The target is an ADP-ribose 1''-phosphate phosphatase from Mucoromycota: MPFEFEEIQGDLFRDPEPTDSLAHCVSEDLSMNKGIATLFNRAFGQVSHLRSQRCGPGEVAYLTVPGTDPPRHIFYLITKQRYFHKPTRDNFASALRNLRRLCEELGVTSLAVPRIGSGMDRLPKEWVERQIMLAFDGWEGRMRMYYLE

The starting binder is a nanobody: QVQLVETGGGLVQPGGSLRLSCTASGFTFSDYIMNWVRQAPGKGLEWLSGIGPFAGFTSYADSVKGRFTISRDNAKNTLYLQMNSLQPDDTAVYFCARLVGIGGMNPFSSLDYWGQGTQVTVSS

This is the structural model for those sequences.
């Protein structure tokens, strides 16, 4: 099966399937004090555990939560050093490649994401989508990108 | 030292209700996803419910959805499970457990500290 990518108008915290893993972008400092990262921090917490993974820009931290079969994973793409920085294109692309690798290692076949890279991070939407397609080329799974407006 | 202590178990008739509590100490309770797990006699562990630190994110196993409600009070370092419409096959030891964040093939390997459990018995 080819990689399936879809944009869906909806609420990332209500509308995904219960078994969908989640991913979003954060800074290395894991402050999660702006944008949708605030919602991830309030929902899942575990910041000391995420810090113990020692991920830098271009890398991906994650946690695994029970409650589904297969278990659900929450991925934190480290795209910049500080919360007030902007990601480089290289770090964003690297984080996507590492996300793809982790999905294969963990057996993840379904992802739900917000509009990563483009809002506060100001990466061009078309470029972001091209990087997603490149990183996930040949991945036998689906990604749904959720947006509210 | 991390400690989790469950209370509130007991004997109840079918259709009845119980509220379990789990008091936590030795860690920053509000940083952690907390869980309820049970083990029926002669059976394996069954994950029941989880709750995030602040945002009301909750998740339930299908077997208890609609009957059980997880909640927490971070000021009291306490996790709760309200159990309604109890049936005999809800008879089990009930554990609270802290999520550490990394799981593998064993979904319970992400739960690093467990309470001693409290017995719930549903019987006429």
């Amino acid at each position: 099966m080819p990689f399936e990518f879809e944009e869906i108008q909806g609420d990332l915290f209500r509308d995904p399937e219960p078994t969908d893993s989640l991913a979003h972008c954060v800074s290395e400092d894991l402050s999660m004090n702006k944008g949708i990262a605030t919602l991830f921090n309030r929902a899942f917490g575990q910041v000391s555990h995420l810090r113990s993974q020692r991920c830098g820009p271009g890398e991906v931290a994650y946690l695994t939560v029970p409650g589904t079969d297969p278990p659900r994973h929450i991925f934190y793409l480290i795209t910049k050093q500080r919360y007030f920085h902007k990601p480089t294109r290289d770090n964003f692309a690297s984080a996507l490649r590492n996300l793809r690798r982790l999905c294969e290692e963990l057996g993840v076949t379904s992802l739900a994401v917000p509009r990563i890279g483009s809002g506060m991070d100001r990466l061009p939407k078309e470029w972001v989508e091209r990087q997603i397609m490149l990183a996930f080329d040949g991945w036998e799974g689906r990604m749904r990108m959720y947006y509210l407006e | 030292q991390v400690q989790l202590v469950e209370t509130g178990g007991g004997l109840v008739q079918p259709g009845g209700s119980l509220r379990l509590s789990c008091t936590a100490s030795g860690f920053t309770f509000s940083d952690y996803i907390m869980n309820w797990v049970r083990q029926a006699p002669g059976k394996g562990l069954e994950w029941l419910s989880g709750i995030g630190p602040f945002a009301g994110f909750t998740s339930y196993a299908d077997s208890v959805k609609g009957r059980f409600t997880i909640s927490r009070d971070n000021a009291k370092n306490t996790l709760y499970l309200q159990m309604n419409s109890l049936q005999p096959d809800d008879t089990a030891v009930y554990f609270c457990a802290r999520l550490v964040g990394i799981g593998g093939m064993n979904p319970f390997s992400s739960l690093d500290y467990w309470g001693q459990g409290t017995q719930v018995t549903v019987s006429s």

The site spans target helix residues R42, A43, F44 and H49, the intervening loop at Q46, and a strand from Y62 to V65 that leads into a proline-rich loop. Numbering is sequential along each chain. All structures and binding effects described here are predicted by computation, not measured in a laboratory.

## Variant 1

Binder I102, in CDR3, rests against target Y62. What does I102T do?

It is favored by the calculation and becomes the current lead. T102 keeps the Y62 contact and adds packing and a hydrogen bond with target H49, while binder G103 and S110 gain contacts with target T64. Threonine probably suits this partly polar spot by offering both a methyl and a hydroxyl.

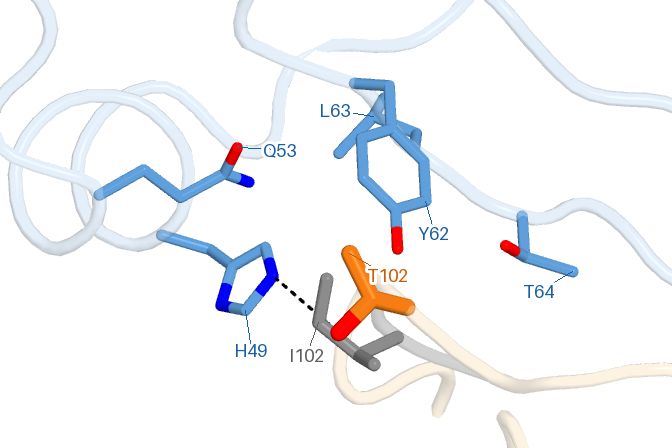
I102T near target H49, Y62 and T64, with the old side chain gray, the new one orange and target residues blue. Each close-up shows one of several predicted models, with close polar atoms joined by dashes; only those that persist from model to model count as bonds in the text.

## Variant 2

Binder G52, in CDR2, grazes target A43, and binder S110, in CDR3, hydrogen-bonds to the backbone of target T64. How does G52A+S110D compare with the current lead?

It is far inferior by the score, and no reliable complex emerges. Alanine may crowd a close approach, or aspartate may fail to replace serine as a hydrogen-bond donor; the pair cannot separate these effects.

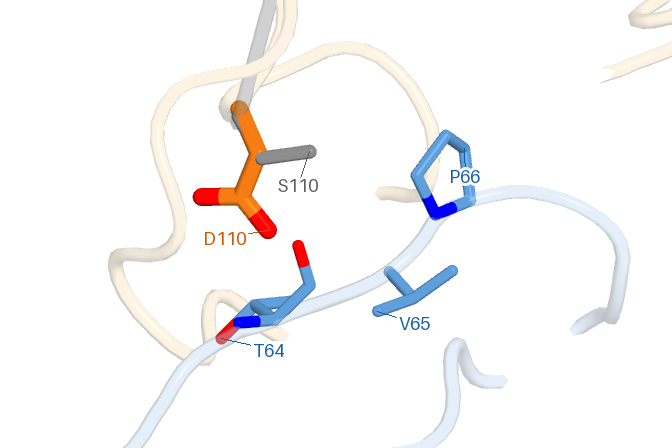
S110D laid onto the earlier design's pose, beside target T64, V65 and P66.

## Variant 3

In CDR1, binder I33 lies against target F44 and hydrogen-bonds through its backbone to target Q46. What follows from I33W?

The calculation strongly disfavors it and cannot place the binder with confidence. Tryptophan's fused rings are probably too broad for this space.

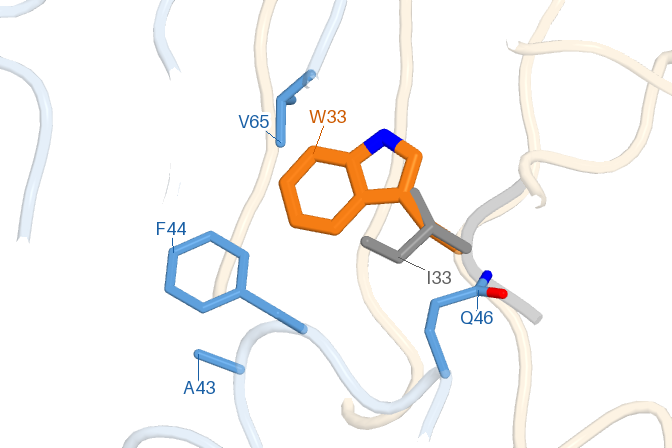
I33W with target A43, F44, Q46 and V65.

## Variant 4

Binder L99, in CDR3, touches target Q46 and P66, and its backbone hydrogen-bonds to Q46. How does L99N fare?

The score is essentially unchanged, so the current lead stays. N99 trades those contacts for a hydrogen bond to the backbone of target T64. Binder P107 gains contact with target D69, while binder T102 loses its packing against target H49. Gains and losses appear to cancel.

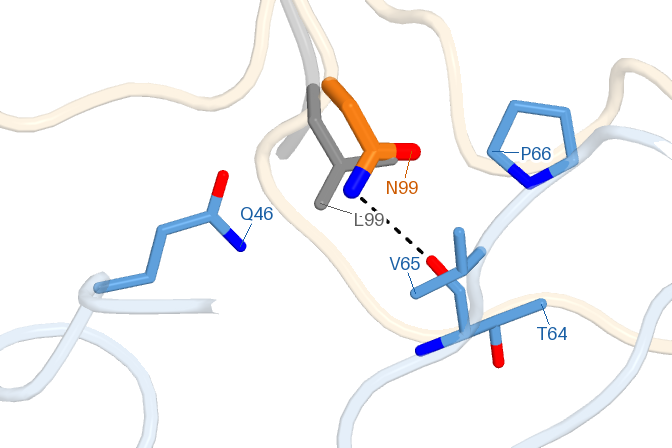
L99N with target Q46, T64, V65 and P66.

## Variant 5

What if the same leucine, between target Q46 and P66, undergoes L99F instead?

This variant is heavily disfavored by the calculation, leaving no dependable binding geometry. Since leucine and asparagine both fit, the likely limit is size.

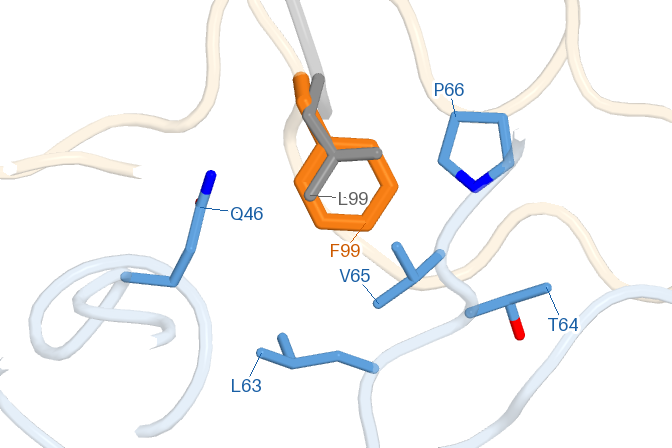
L99F beside target Q46 and L63 to P66.

## Variant 6

Binder G104, in CDR3, only brushes target T64 and P71. What is the effect of G104E?

By the score it is far inferior, and its placement is uncertain. Such light contacts do not explain the loss; the loop may need glycine's flexibility or lack room for a charged side chain.

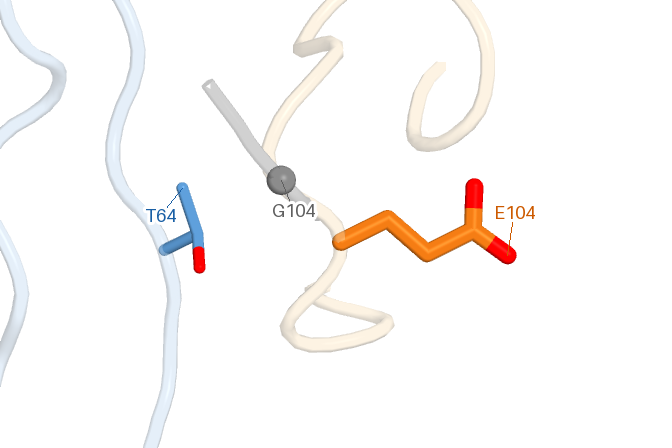
G104E near target T64.

## Variant 7

Binder I33 meets target F44 and Q46, and binder S110 both touches and hydrogen-bonds to target T64. Where does I33Y+S110F stand?

It is superior by the score, and both substitutions enter the current lead. Y33 keeps isoleucine's contacts, while F110 gives up the hydrogen bond and lies against target T64 and P71. Binder L99 loses contact with target P66, and binder G103 its bond to T64. Tyrosine's narrower ring seems to fit where tryptophan does not, though neither substitution can be credited alone.

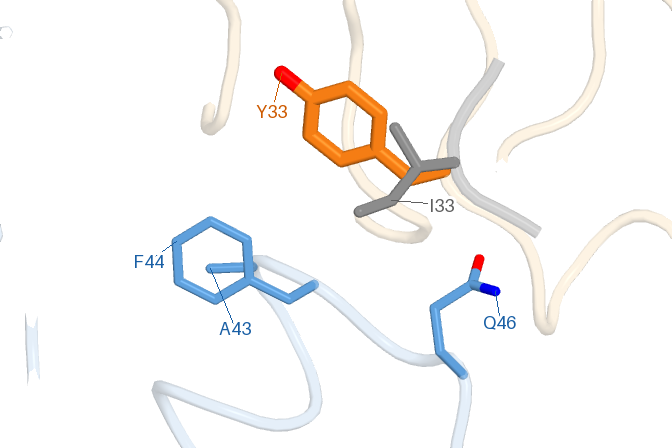
I33Y with target A43, F44 and Q46.

## Variant 8

Binder G101, in CDR3, shares a backbone-to-backbone hydrogen bond with target T64. What happens with G101L?

The calculation disfavors it sharply and finds no convincing pose. A bulky nonpolar side chain may keep the loop from settling against the target strand.

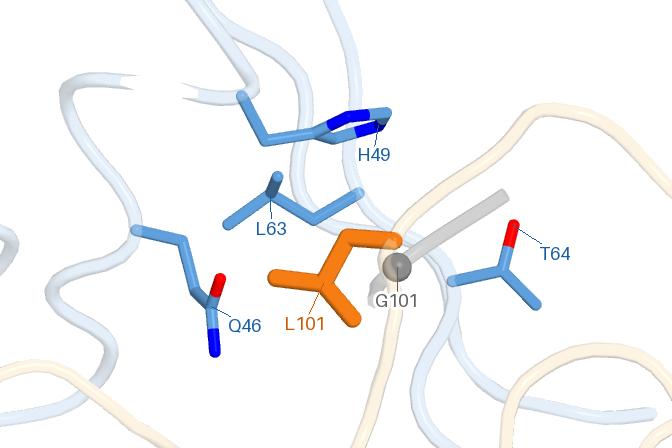
G101L among target Q46, H49, L63 and T64.

## Variant 9

Binder Y32, in CDR1, leans on target Q46, and binder F57, in CDR2, covers target F13, R42 and A43. How does Y32L+F57E perform?

It proves far inferior by the score, with no trustworthy contacts to inspect. Losing aromatic packing at either position could be responsible, and any attraction between glutamate and target R42 apparently fails to compensate.

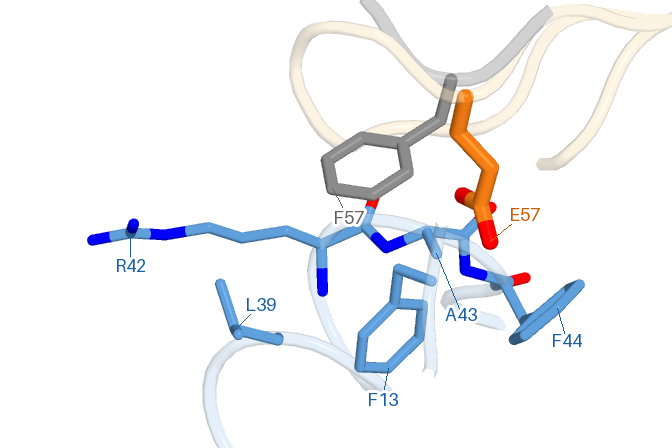
F57E laid onto the earlier design's pose, near target F13, R42 and A43.

## Variant 10

Binder G52 lightly touches target R42 and A43, as binder L111, in CDR3, does target P66. What comes of G52M+L111N?

The pair is strongly disfavored by the calculation, and the binder has no settled position. Methionine may collide with the target helix, although losing leucine could also disturb CDR3.

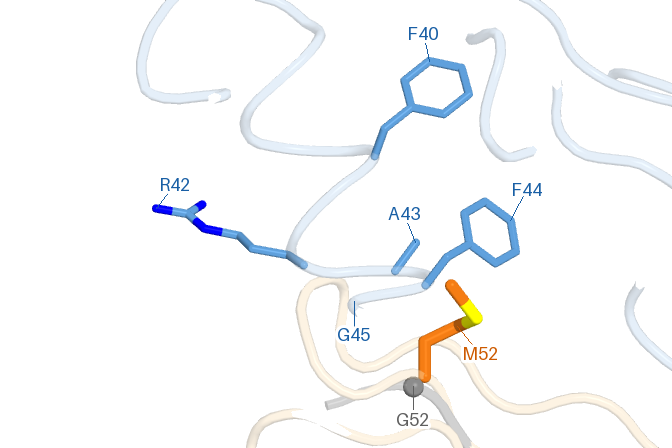
G52M laid onto the earlier design's pose, beside target R42, A43 and F44.

## Variant 11

Binder N35, in CDR1, just reaches target P66, while binder G52 skims target R42 and A43. What about N35F+G52W?

The result is far inferior by the score and yields no reliable structure of the complex. Either large ring could overfill the interface, since a light contact need not mean spare room.

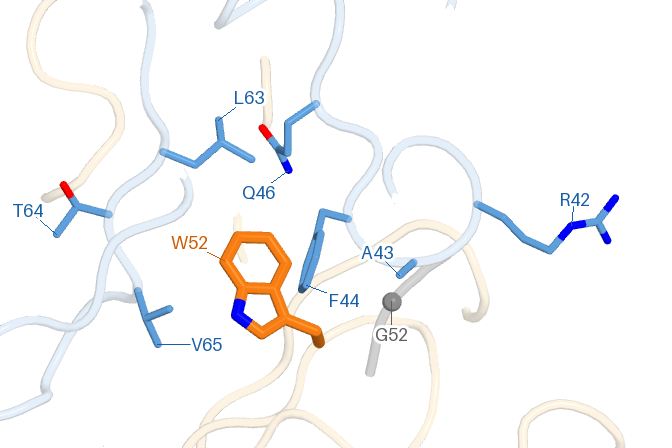
G52W with target R42 to F44, Q46 and L63 to V65.

## Variant 12

Binder F54, in CDR2, rests on target R42, and their backbones share a hydrogen bond. The backbone of binder V100, in CDR3, bonds to target H49. How does F54D+V100G compare?

The calculation favors it, making it the current lead. All those contacts persist, and D54 adds a salt bridge with R42. Charge pairing is a plausible cause, but G100 may contribute by letting CDR3 relax.

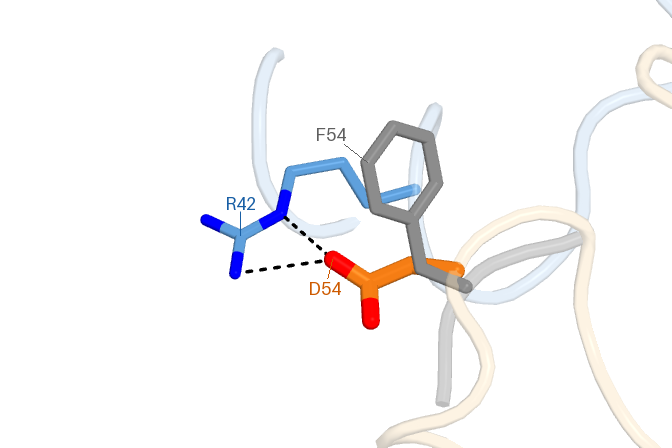
F54D beside target R42.

## Variant 13

Binder G101 now only grazes target H49 and T64, while binder F110 lies against target T64, P66 and P71. What does G101N+F110S bring?

Superior by the score, it becomes the current lead. N101 remains in light contact, the restored S110 hydrogen-bonds to the backbone of target T64, and binder L99 gains packing with target V65. The recovered bond may help, but neither substitution is isolated. Polar asparagine seems to be accommodated at binder position 101 more readily than leucine.

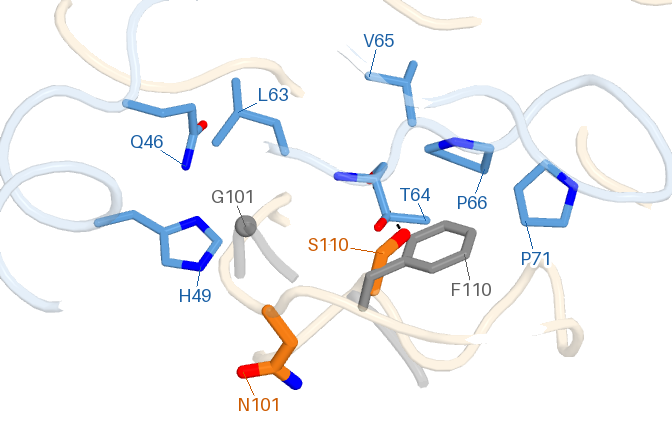
F110S and G101N with target H49, T64, P66 and P71.

## Variant 14

Binder N35 and L111 each make only glancing contact with target P66. What results from N35S+L111V?

It is disfavored by the calculation by a wide margin. S35 still brushes P66, and V111 has no consistent target contact. These small changes do not explain the drop; one or both original residues may support the binder's own loops.

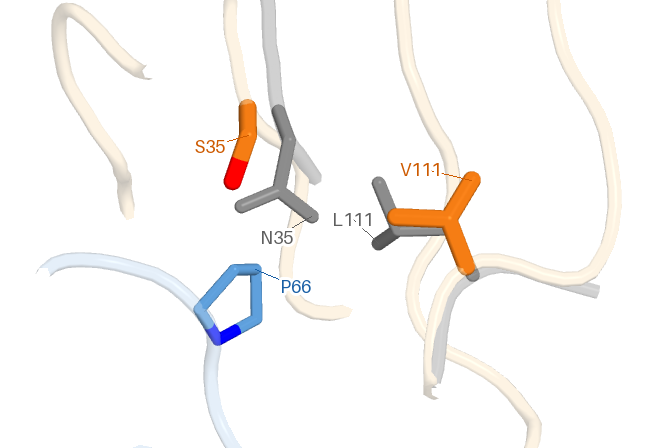
N35S and L111V near target P66.

## Variant 15

Binder D54 forms a salt bridge with target R42, and binder T102 sits against target H49 and Y62. How does D54W+T102S fare?

It is about level by the score, and the current lead is kept. W54 retains the packing and backbone bond with R42 but loses the salt bridge. S102 hydrogen-bonds to target H49, Q53 and the backbone of Y62, and binder D31 gains bonds to the backbones of target V47 and S48. The new bonds may offset the lost charge pair.

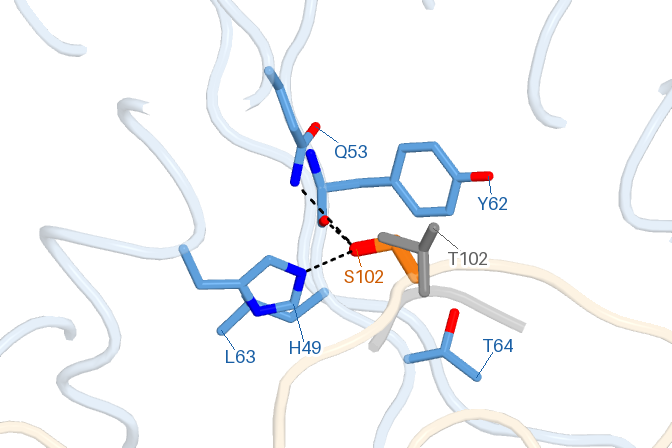
T102S with target H49, Q53 and Y62.

## What the target wants

The best design overall is variant 13, far superior to the start by the score. It carries I33Y+F54D+V100G+G101N+I102T: QVQLVETGGGLVQPGGSLRLSCTASGFTFSDYYMNWVRQAPGKGLEWLSGIGPDAGFTSYADSVKGRFTISRDNAKNTLYLQMNSLQPDDTAVYFCARLGNTGGMNPFSSLDYWGQGTQVTVSS

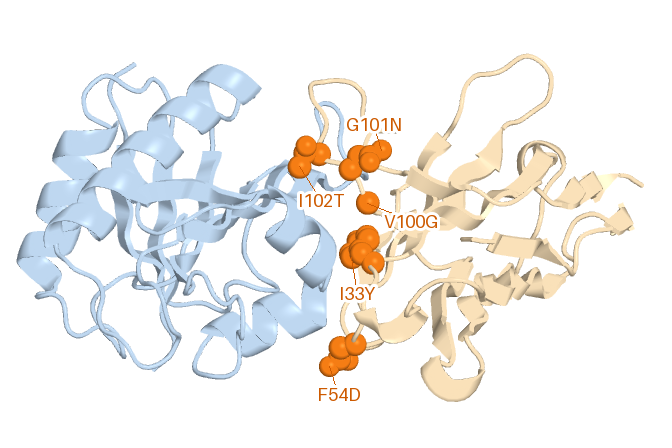
The final complex, with the target pale blue, the binder pale orange and side chains that differ from the start as orange spheres.

The predictions favor a binder that covers the target helix around R42 to F44 with Y33, P53 and F57. Aspartate at binder position 54 complements target R42, though tryptophan is tolerated alongside T102S. Binder D31, Y32, Y33 and L99 surround target Q46, while binder W47 and M105 rest on the proline-rich loop.

In CDR3, the predictions favor compact residues and hydrogen bonds. The clearest case is a small hydroxyl-bearing side chain at binder position 102, beside target H49 and Y62, since I102T is the only substitution favored on its own. Binder G100 bonds to target H49, and binder G103 and S110 to target T64. Binder position 99 accepts leucine or asparagine, and 101 glycine or asparagine.

The calculation argues against tryptophan at binder position 33, phenylalanine at 99, leucine at 101 and glutamate at 104. Less certainly, because the evidence comes from paired substitutions, it favors avoiding aspartate at 110 and keeping binder Y32, N35, G52, F57 and L111.